Nanobody design against an alpha/beta hydrolase from Bacteroidota

Target hydrolase: MDFKQIDYLKMGNSRQQKAYDVLTAFQVFEKLKPYTPLLAGTIPIEIDLPGSDLDIICECGDHEDFASFLKETFGTMEGFEMKMKMFQGRTSTIANFTLEGIPVEIFGQQYPSAQQHAFRHMLVEHRILQERGVCFKAEVIRLKTEGMKTEPAFAYLLALEGDPYLALLELE

Starting nanobody (the binder), numbered sequentially along the chain: QVQLQESGGGLVQAGGSLRLSCAASGNNFRIDDAGWYRQAPGKEREFVAGIYEDITDYADSVKGRFTISRDNAKNTVYLQMNSLKPEDTAVYYCAATTNRDDTIYWGQGTQVTVSS

Computed backbone of the complex, before any changes:
């Protein structure tokens, strides 16, 4: 599975097919191309819940330029909001909006997209799902339905100790 | 009102060391997330090092040479810079959030110049 492209969504489940249609109709990845966009999160690996969003990870340079670009490009989309946050000393630009009923989040840092935690988490989680099979996947979804976040759910089922988000990356 | 003040910059020969400090002033807050950035002439501001609780992160260009640390009692973040190179020449900025909100506060910057 090549998660650096979105083509796998086209023949996926119904939520993935809708995501593909919306992303291509609005040319989201084409518009974000200068920022090396990658789709991450739960929809690509089929552990999404109702209401899960499309998470798009970007590498940006200047955050003010990136924020201006996002506002100019997506600012008229339903529910558009944008903020800056800091995560472990790194400044991040976050935009949220809705496309054809699908929530979208664009997350940018001055850091290569493929090395950002969200994308690495998705890759590790996908490998674990492939290795452990359908019963493990069902347990992940059950825990998430009960209110647990994704990485904590994986860490619980794998009996990992410490911070789930860091512990899971150690299995890369 | 939260204010960040960098200090410790200056001129140093290649191979030398400097220690930068970022003191946060104001009432009734603690530094939460913090980082150091730098901007060389004609370049974009770039991440150098970050710290949240006990977790640290570094740009590849400074790993093994720079160490970020914090003193919560003094609301101060430090950057120990060792084995300095001319390419480390830049204005260094600290950035931080506090326990009061998600606002990112920036310092005024301190010049570091590394001569060959």
């Amino acid at each position: 599975m090549d998660f650096k492209q979105i083509d796998y969504l086209k023949m996926g489940n119904s939520r993935q097919q809708k995501a593909y249609d919306v992303l291509t109709a609005f040319q989201v990845f084409e518009k974000l191309k200068p920022y090396t966009p990658l789709l991450a999160g739960t929809i690509p690996i089929e552990i999404d819940l109702p209401g899960s969003d499309l998470d798009i990870i970007c590498e940006c340079g200047d955050h003010e330029d990136f924020a201006s670009f996002l506002k100019e490009t997506f600012g008229t989309m339903e529910g558009f909001e944008m903020k800056m946050k800091m995560f472990q000393g790194r400044t991040s630009t976050i935009a949220n909006f809705t496309l054809e009923g699908i929530p979208v989040e664009i997350f940018g840092q001055q850091y290569p997209s493929a090395q950002q935690h969200a994308f690495r988490h998705m890759l590790v989680e996908h490998r674990i799902l492939q290795e452990r099979g359908v019963c493990f996947k069902a347990e992940v979804i059950r825990l998430k339905t009960e209110g647990m976040k994704t990485e904590p759910a994986f860490a619980y089922l794998l009996a990992l100790e410490g911070d789930p988000y860091l512990a899971l990356l150690e299995l890369e | 009102q939260v204010q960040l003040q960098e200090s410790g910059g200056g001129l140093v020969q290649a191979g030398g060391s400097l220690r930068l400090s970022c003191a946060a002033s104001g009432n009734n807050f603690r530094i939460d997330d913090a980082g150091w950035y730098r901007q060389a002439p004609g370049k974009e501001r770039e991440f150098v090092a970050g710290i949240y609780e006990d977790i640290t992160d570094y740009a590849d260009s400074v790993k093994g040479r720079f160490t970020i640390s914090r003193d919560n009692a003094k609301n101060t973040v430090y950057l120990q810079m060792n084995s300095l190179k001319p390419e480390d020449t830049a204005v260094y900025y600290c950035a931080a959030t506090t326990n009061r909100d998600d606002t990112i506060y920036w310092g005024q910057g301190t010049q570091v110049t590394v001569s060959s």

All structures and binding outcomes described here were computed rather than measured.

Round 1. The starting design, the first reference, received three mutations: isoleucine 55 to leucine and aspartate 57 to glutamate in CDR2, and alanine 95 to tryptophan in CDR3. Ile55 had rested against target Leu166, Asp57 formed a salt bridge with target Arg90, and Ala95 grazed target Met86. The combination was predicted to be severely damaging and was dropped. No reliable binding pose emerged. Tryptophan was the largest change and may have crowded Met86, but its effect was not isolated.

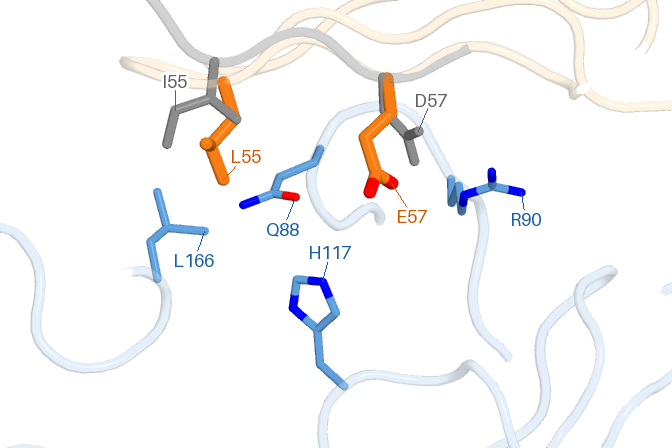
Aspartate 57 to glutamate and isoleucine 55 to leucine, overlaid on the earlier pose near target Arg90 and Leu166, with old side chains gray, new ones orange and target residues blue. In every panel, a dashed line is a polar contact in that particular model; a bond that most other predictions lack is treated as absent in the text.

Round 2. Glutamate 53 to leucine in CDR2 was combined with aspartate 102 to arginine and isoleucine 104 to alanine in CDR3. Glu53 had no lasting target contact, Asp102 paired with target Lys85, and Ile104 lay against target Met84, Lys85, Met86 and Thr91. The modelled interface improved, and this variant became the reference. Leu53 reached target Asp163 and Leu166. Arg102 lay along target Lys85 and Phe87 and hydrogen bonded to the Met86 backbone, while Ala104 made a backbone-to-backbone bond with target Met84. Closer pairing of CDR3 with this target strand probably helped offset the lost salt bridge, though no single mutation could be credited.

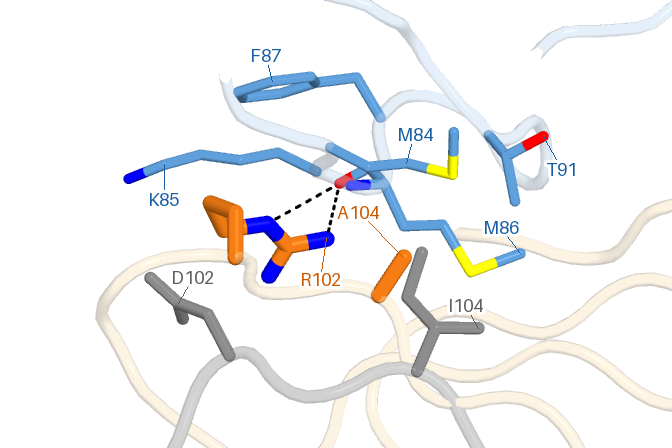
Isoleucine 104 to alanine and aspartate 102 to arginine beside target Met84, Lys85, Met86 and Phe87.

Round 3. The binder mutations were leucine 53 to glutamate, aspartate 54 to glutamate and arginine 102 to aspartate. Leu53 had touched target Asp163 and Leu166, Asp54 had no stable partner, and Arg102 engaged target Lys85, Met86 and Phe87. This was a much poorer predicted binder, so the reference stood. The complex could not be modelled with confidence. Possible causes were a negative charge returning near target Asp163 and the loss of arginine's contacts along the strand.

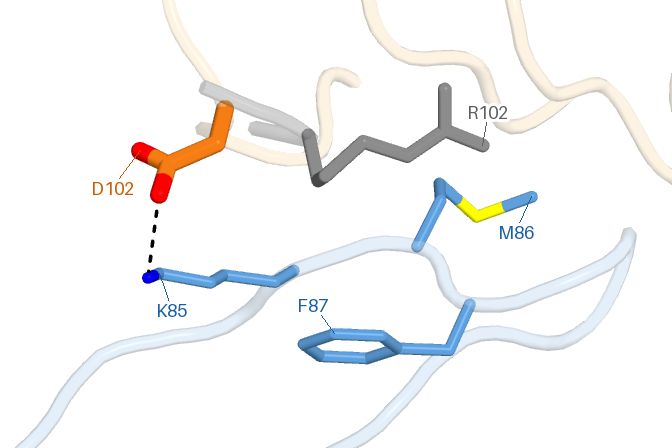
Arginine 102 to aspartate near target Lys85, Met86 and Phe87.

Round 4. In CDR1, glycine 35 was mutated to aspartate. The glycine had only brushed target Met86 and Gly89. Predicted binding was sharply reduced, and the glycine was kept. The variant had no dependable pose. Glycine has no side chain, so its sparse contacts may have concealed a close fit with little room for a charged group.

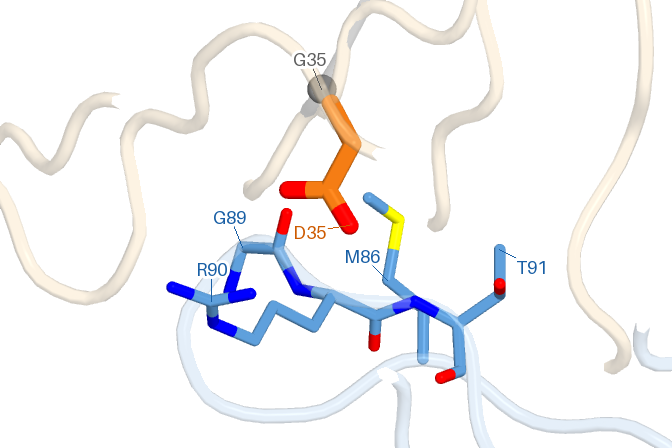
Glycine 35 to aspartate, overlaid on the earlier pose near target Met86 and Gly89.

Round 5. Arginine 30 to serine in CDR1 was paired with arginine 102 to aspartate. Arg30 made no persistent target contact, whereas Arg102 ran alongside target Lys85, Met86 and Phe87. The pair was far inferior by the score and was discarded. Its placement on the target was uncertain. Position 102 was the likelier cause, since only that arginine had contacts to lose.

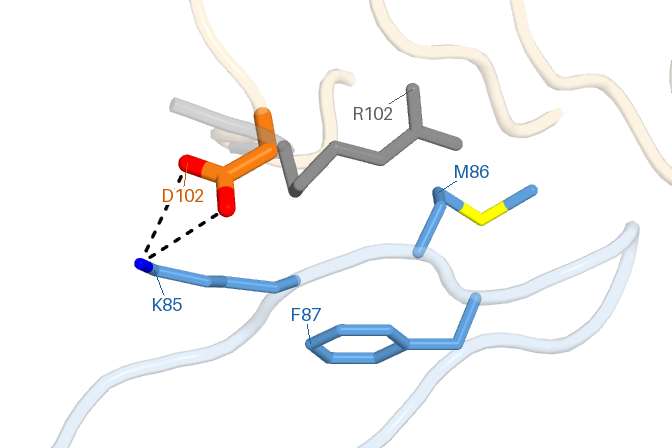
Arginine 102 to aspartate beside target Lys85, Met86 and Phe87.

Round 6. Arginine 30 to serine was next paired with isoleucine 55 to tyrosine. Arg30 had no regular partner, and Ile55 touched target Leu166. The result was a better predicted binder, and both mutations entered the reference. Ser30 also stayed clear of the target. Tyr55 kept the Leu166 contact and both touched and hydrogen bonded to target His117. Binder Tyr52 left His117 and bonded to target Asp163, while binder Leu53 lost touch with Leu166. The gain probably came from tyrosine, which offers a broad ring and a hydroxyl to a partly polar surface.

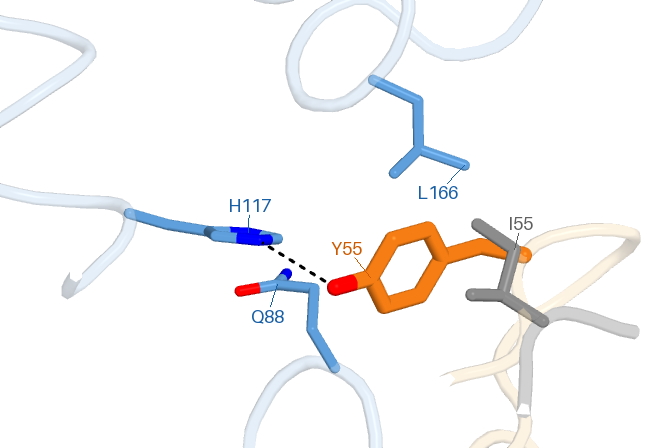
Isoleucine 55 to tyrosine among target Gln88, His117 and Leu166.

Round 7. Threonine 97 in CDR3, which sat against target Met86, was mutated to tryptophan. The modelled interface deteriorated greatly, and the mutation was rejected. No trustworthy pose was found. The large indole ring probably could not fit where threonine had met the target strand.

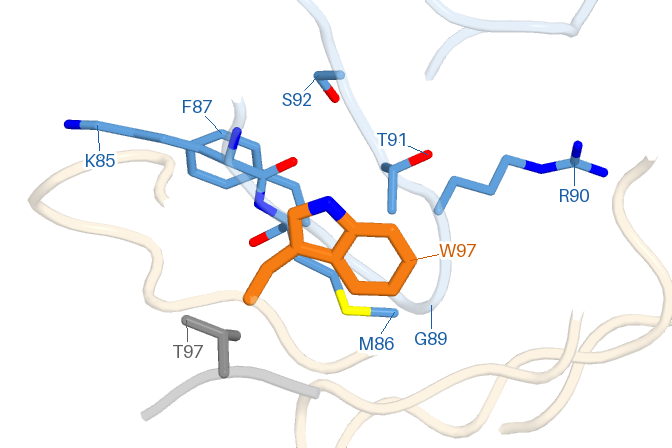
Threonine 97 to tryptophan, overlaid on the earlier pose near target Met86 and its neighbours.

Round 8. The binder received glycine 35 to phenylalanine, tyrosine 52 to leucine and threonine 97 to phenylalanine. Gly35 had skimmed target Met86 and Gly89, and Thr97 contacted Met86. Tyr52 touched target Gln88, Asp163 and Leu166, with a hydrogen bond to Asp163. Together the mutations were predicted to be highly damaging, and none was kept. The binding geometry was unresolved. Two new rings may have overfilled the space around Met86, and leucine could not supply tyrosine's hydrogen bond.

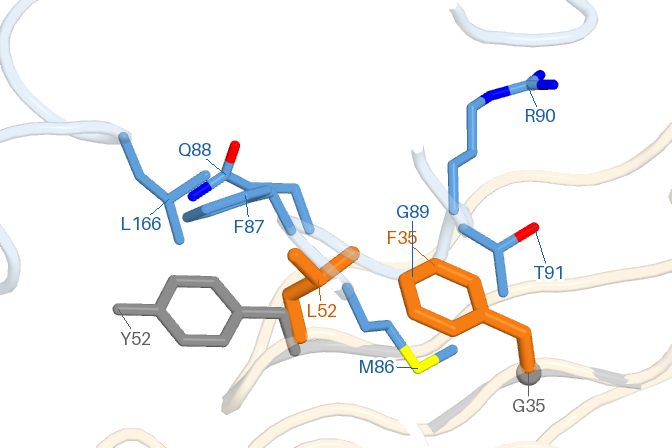
Tyrosine 52 to leucine and glycine 35 to phenylalanine, overlaid on the earlier pose near target Met86, Gln88, Gly89 and Leu166.

Round 9. Binder threonine 97, still in contact with target Met86, was mutated to serine. This was predicted to be advantageous and gave a new reference. Ser97 retained the Met86 contact. In CDR2, Leu53 regained target Leu166 and Tyr55 picked up target Gln88. Removing one methyl group may have let the binder settle closer, which would also fit the result with tryptophan.

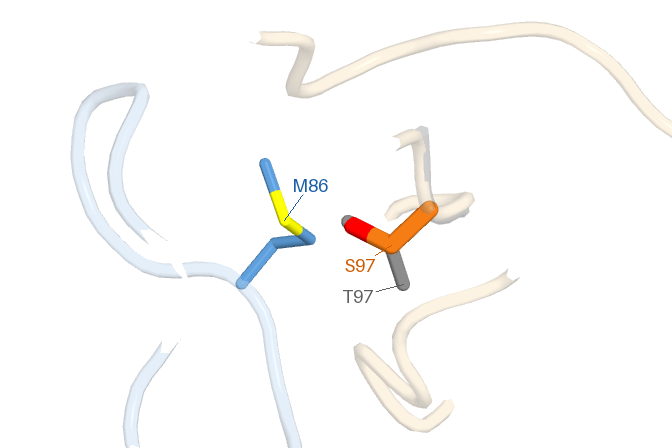
Threonine 97 to serine next to target Met86.

Round 10. Glycine 35 to asparagine, glycine 50 to serine and arginine 102 to isoleucine were made together in the binder. Both glycines had lightly touched target Gly89, with Gly35 also near target Met86, while Arg102 engaged target Lys85, Met86 and Phe87. Predicted binding was greatly reduced, leaving the reference in place. No convincing pose remained. Side chains at the glycine positions may have obstructed the target loop, and isoleucine has no side-chain hydrogen bond donor, but these effects could not be separated.

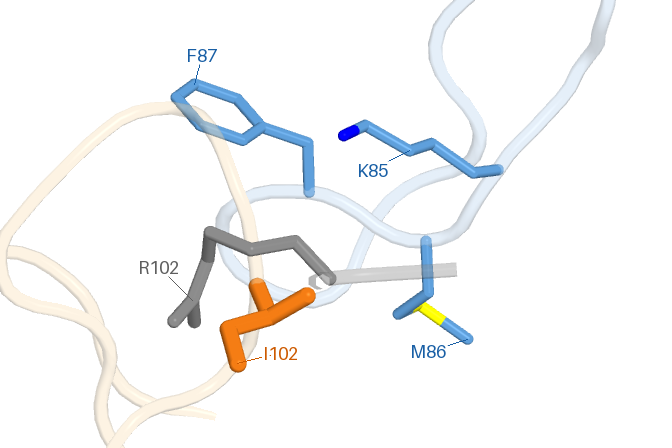
Arginine 102 to isoleucine near target Lys85, Met86 and Phe87.

Round 11. CDR2 received tyrosine 52 to leucine and leucine 53 to isoleucine. Both original residues contacted target Asp163 and Leu166, and Tyr52 also touched target Gln88 and hydrogen bonded to Asp163. By the score, the variant was far inferior, and it was set aside. It could not be placed reliably on the target. Both replacements were hydrophobic, suggesting that this patch also needed a particular shape or the tyrosine hydroxyl.

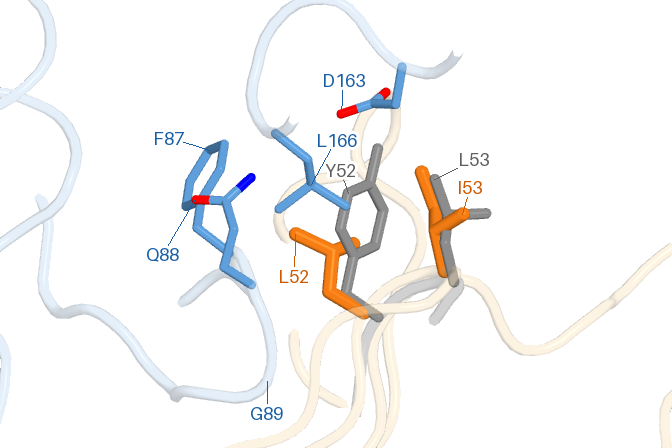
Tyrosine 52 to leucine and leucine 53 to isoleucine, overlaid on the earlier pose near target Gln88, Asp163 and Leu166.

Round 12. The binder mutations were tyrosine 52 to aspartate and arginine 102 to aspartate. Tyr52 had spanned target Gln88, Asp163 and Leu166, and Arg102 had followed target Lys85 through Phe87. The modelled interface deteriorated markedly, so neither was adopted. Asp52 kept only Gln88, and neighbouring Leu53 lost both its target partners. Asp102 formed a salt bridge with Lys85 and kept the backbone pairing with Met86, but lost Phe87 and the additional bond to Met86. The salt bridge evidently could not cover the combined losses, perhaps worsened by repulsion between Asp52 and target Asp163.

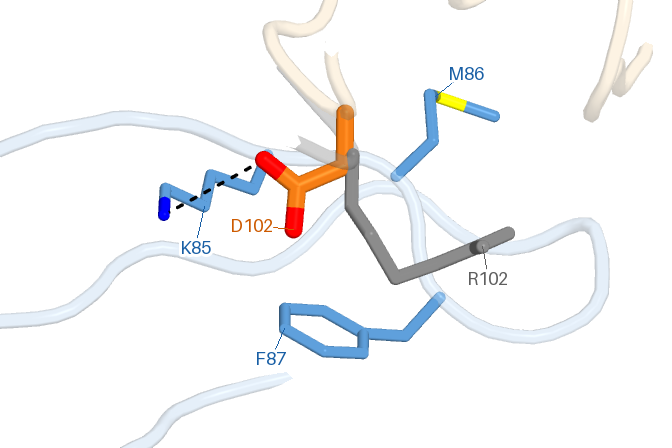
Arginine 102 to aspartate alongside target Lys85, Met86 and Phe87.

Round 13. In CDR3, aspartate 101 was mutated to asparagine and threonine 103 to isoleucine. The backbone of Asp101 had hydrogen bonded to target Lys85, and Thr103 made only glancing contact with target Met84 and Lys85. The variant was a far poorer predicted binder and was not retained. Its pose was uncertain. The contacts did not explain so large an effect, though lost charge near the lysine or a changed loop shape could have contributed.

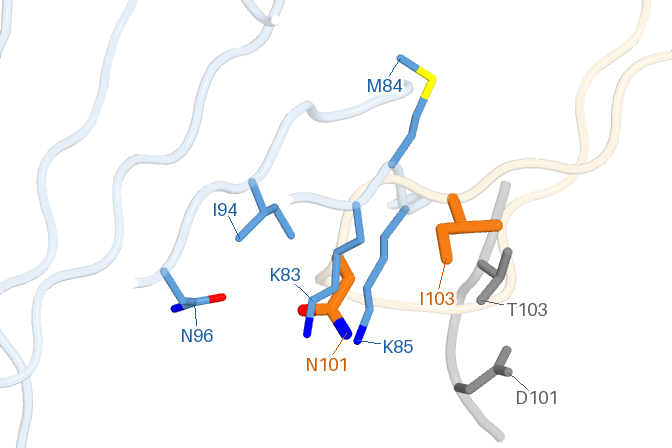
Aspartate 101 to asparagine and threonine 103 to isoleucine, overlaid on the earlier pose near target Lys83, Met84 and Lys85.

Round 14. Binder tyrosine 55 was mutated back to isoleucine. The tyrosine had touched target Gln88, His117 and Leu166 and hydrogen bonded to His117. Predicted binding was reduced, and tyrosine stayed. Ile55 managed only a faint contact with Leu166, and binder Tyr52 no longer lay against target Asp163 or Leu166. This single mutation supported crediting Tyr55 in round 6 and suggested that it also steadied its neighbour.

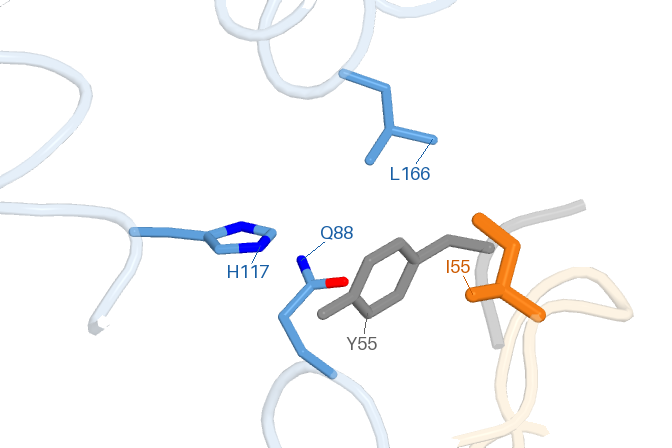
Tyrosine 55 to isoleucine near target Gln88, His117 and Leu166.

Round 15. Arginine 100 in CDR3, which had no consistent target contact, was mutated to aspartate. The change was predicted to be tolerated, with about the same outcome as the reference, and was not carried forward. Asp100 found no partner either. Reversing the charge probably mattered little because this side chain lay away from the target.

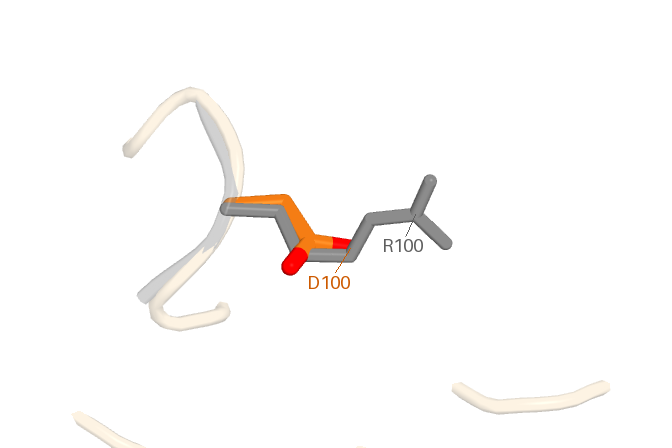
Arginine 100 to aspartate, with no target residue close enough to be drawn.

Round 16. Binder alanine 104 was mutated back to isoleucine. The alanine had nestled against target Met84, Lys85 and Met86, with a backbone-to-backbone bond to Met84. This proved severely damaging in the prediction, and alanine was retained. Ile104 touched the same residues and added target Thr91, but the backbone bond disappeared. Binder Ala95 also lost target Met86, and binder Trp106 lost Met84. The branched side chain probably held CDR3 off the strand, costing more than its extra contact provided.

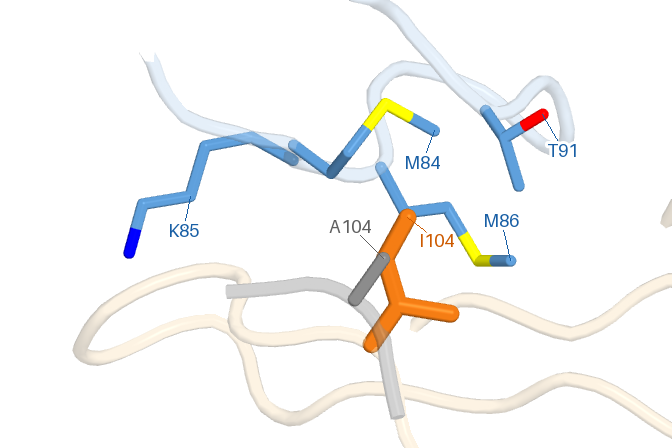
Alanine 104 to isoleucine among target Met84, Lys85, Met86 and Thr91.

Round 17. Arginine 102 to threonine was combined with alanine 104 to isoleucine. These binder residues had together covered target Met84 through Phe87, pairing with the backbones of Met86 and Met84, respectively. The variant was much inferior by the score and was dropped. Thr102 touched only target Lys85, Ile104 again reached target Thr91, and both backbone pairings were gone. Binder Tyr52 also lost target Asp163. Weaker strand pairing was the likely cause, but since Ile104 alone had been very damaging, threonine's share was unclear.

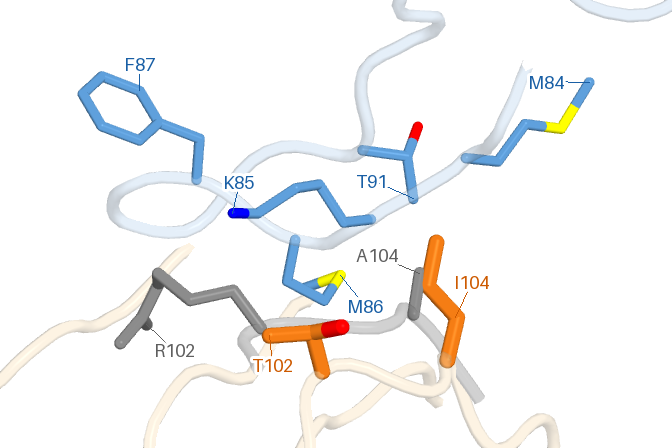
Arginine 102 to threonine and alanine 104 to isoleucine along target Met84, Lys85, Met86 and Phe87.

Round 18. The binder received glycine 35 to histidine and leucine 53 to asparagine. Gly35 had just reached target Met86 and Gly89, while Leu53 leaned on target Asp163 and Leu166. Predicted binding was strongly reduced, and the reference was kept. No credible pose resulted. Histidine may have crowded position 35, as every other replacement there may have done, and polar asparagine was probably a poor partner for Leu166.

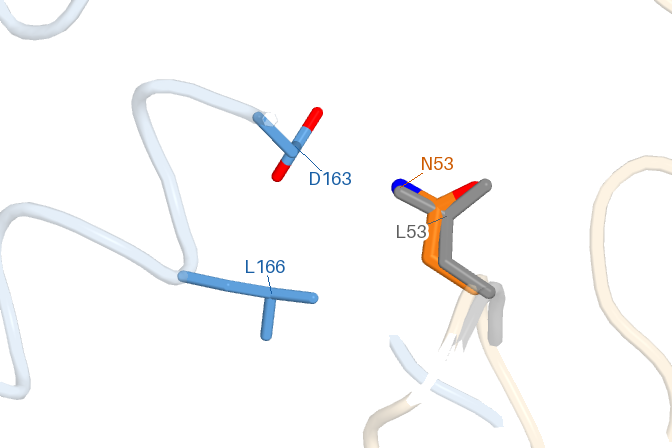
Leucine 53 to asparagine, overlaid on the earlier pose near target Asp163 and Leu166.

The best design overall was the reference from round 9, a far better predicted binder than the start, with a confidently modelled interface. It carried Leu53, Arg102 and Ala104 from round 2, Ser30 and Tyr55 from round 6, and Ser97 from round 9.

Final nanobody: QVQLQESGGGLVQAGGSLRLSCAASGNNFSIDDAGWYRQAPGKEREFVAGIYLDYTDYADSVKGRFTISRDNAKNTVYLQMNSLKPEDTAVYYCAASTNRDRTAYWGQGTQVTVSS

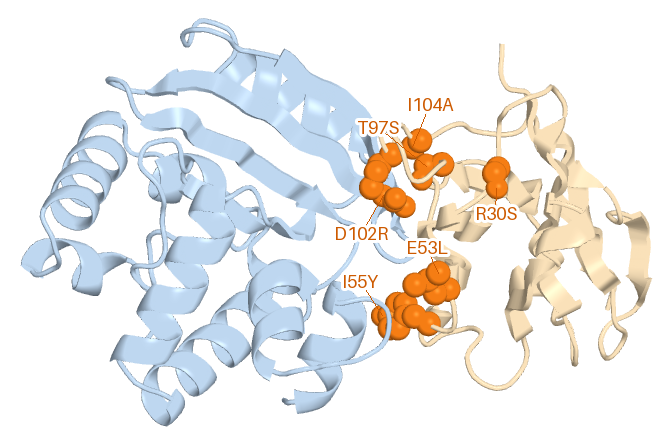
The whole final complex, with the target pale blue, the binder pale orange and the side chains that differ from the start shown as orange spheres.

The predictions favored a CDR3 lying close along the target strand from Met84 to Phe87, held by backbone hydrogen bonds. This went with a long, hydrogen-bonding arginine at binder position 102 and small residues nearby: alanine at 104, serine at 97 and glycine at 35. At target Gln88, His117, Asp163 and Leu166, they favored CDR2 side chains that combined nonpolar surface with hydrogen bonding, namely Tyr52 and Tyr55, accompanied by Leu53.

Several retained binder residues completed the modelled interface without being tested individually. Asp33 bonded to the backbone of target Gln88 and Gly89, and Asp57 paired with target Arg90. From the framework, Tyr37 bonded to target Thr91, Arg45 and Phe47 to target Gln110, and Glu44 to target Asp62, despite the like charge of target Asp65 nearby. Trp106 rested on target Met84 and Thr91.

Binder positions 30 and 100 appeared to have little direct role. The predictions argued against added bulk at 97 and 104, a side chain at 35, and removal of Tyr55. Less directly, because those mutations came in groups, they disfavored replacing Tyr52 or Leu53 and trading Arg102 for a salt bridge to target Lys85.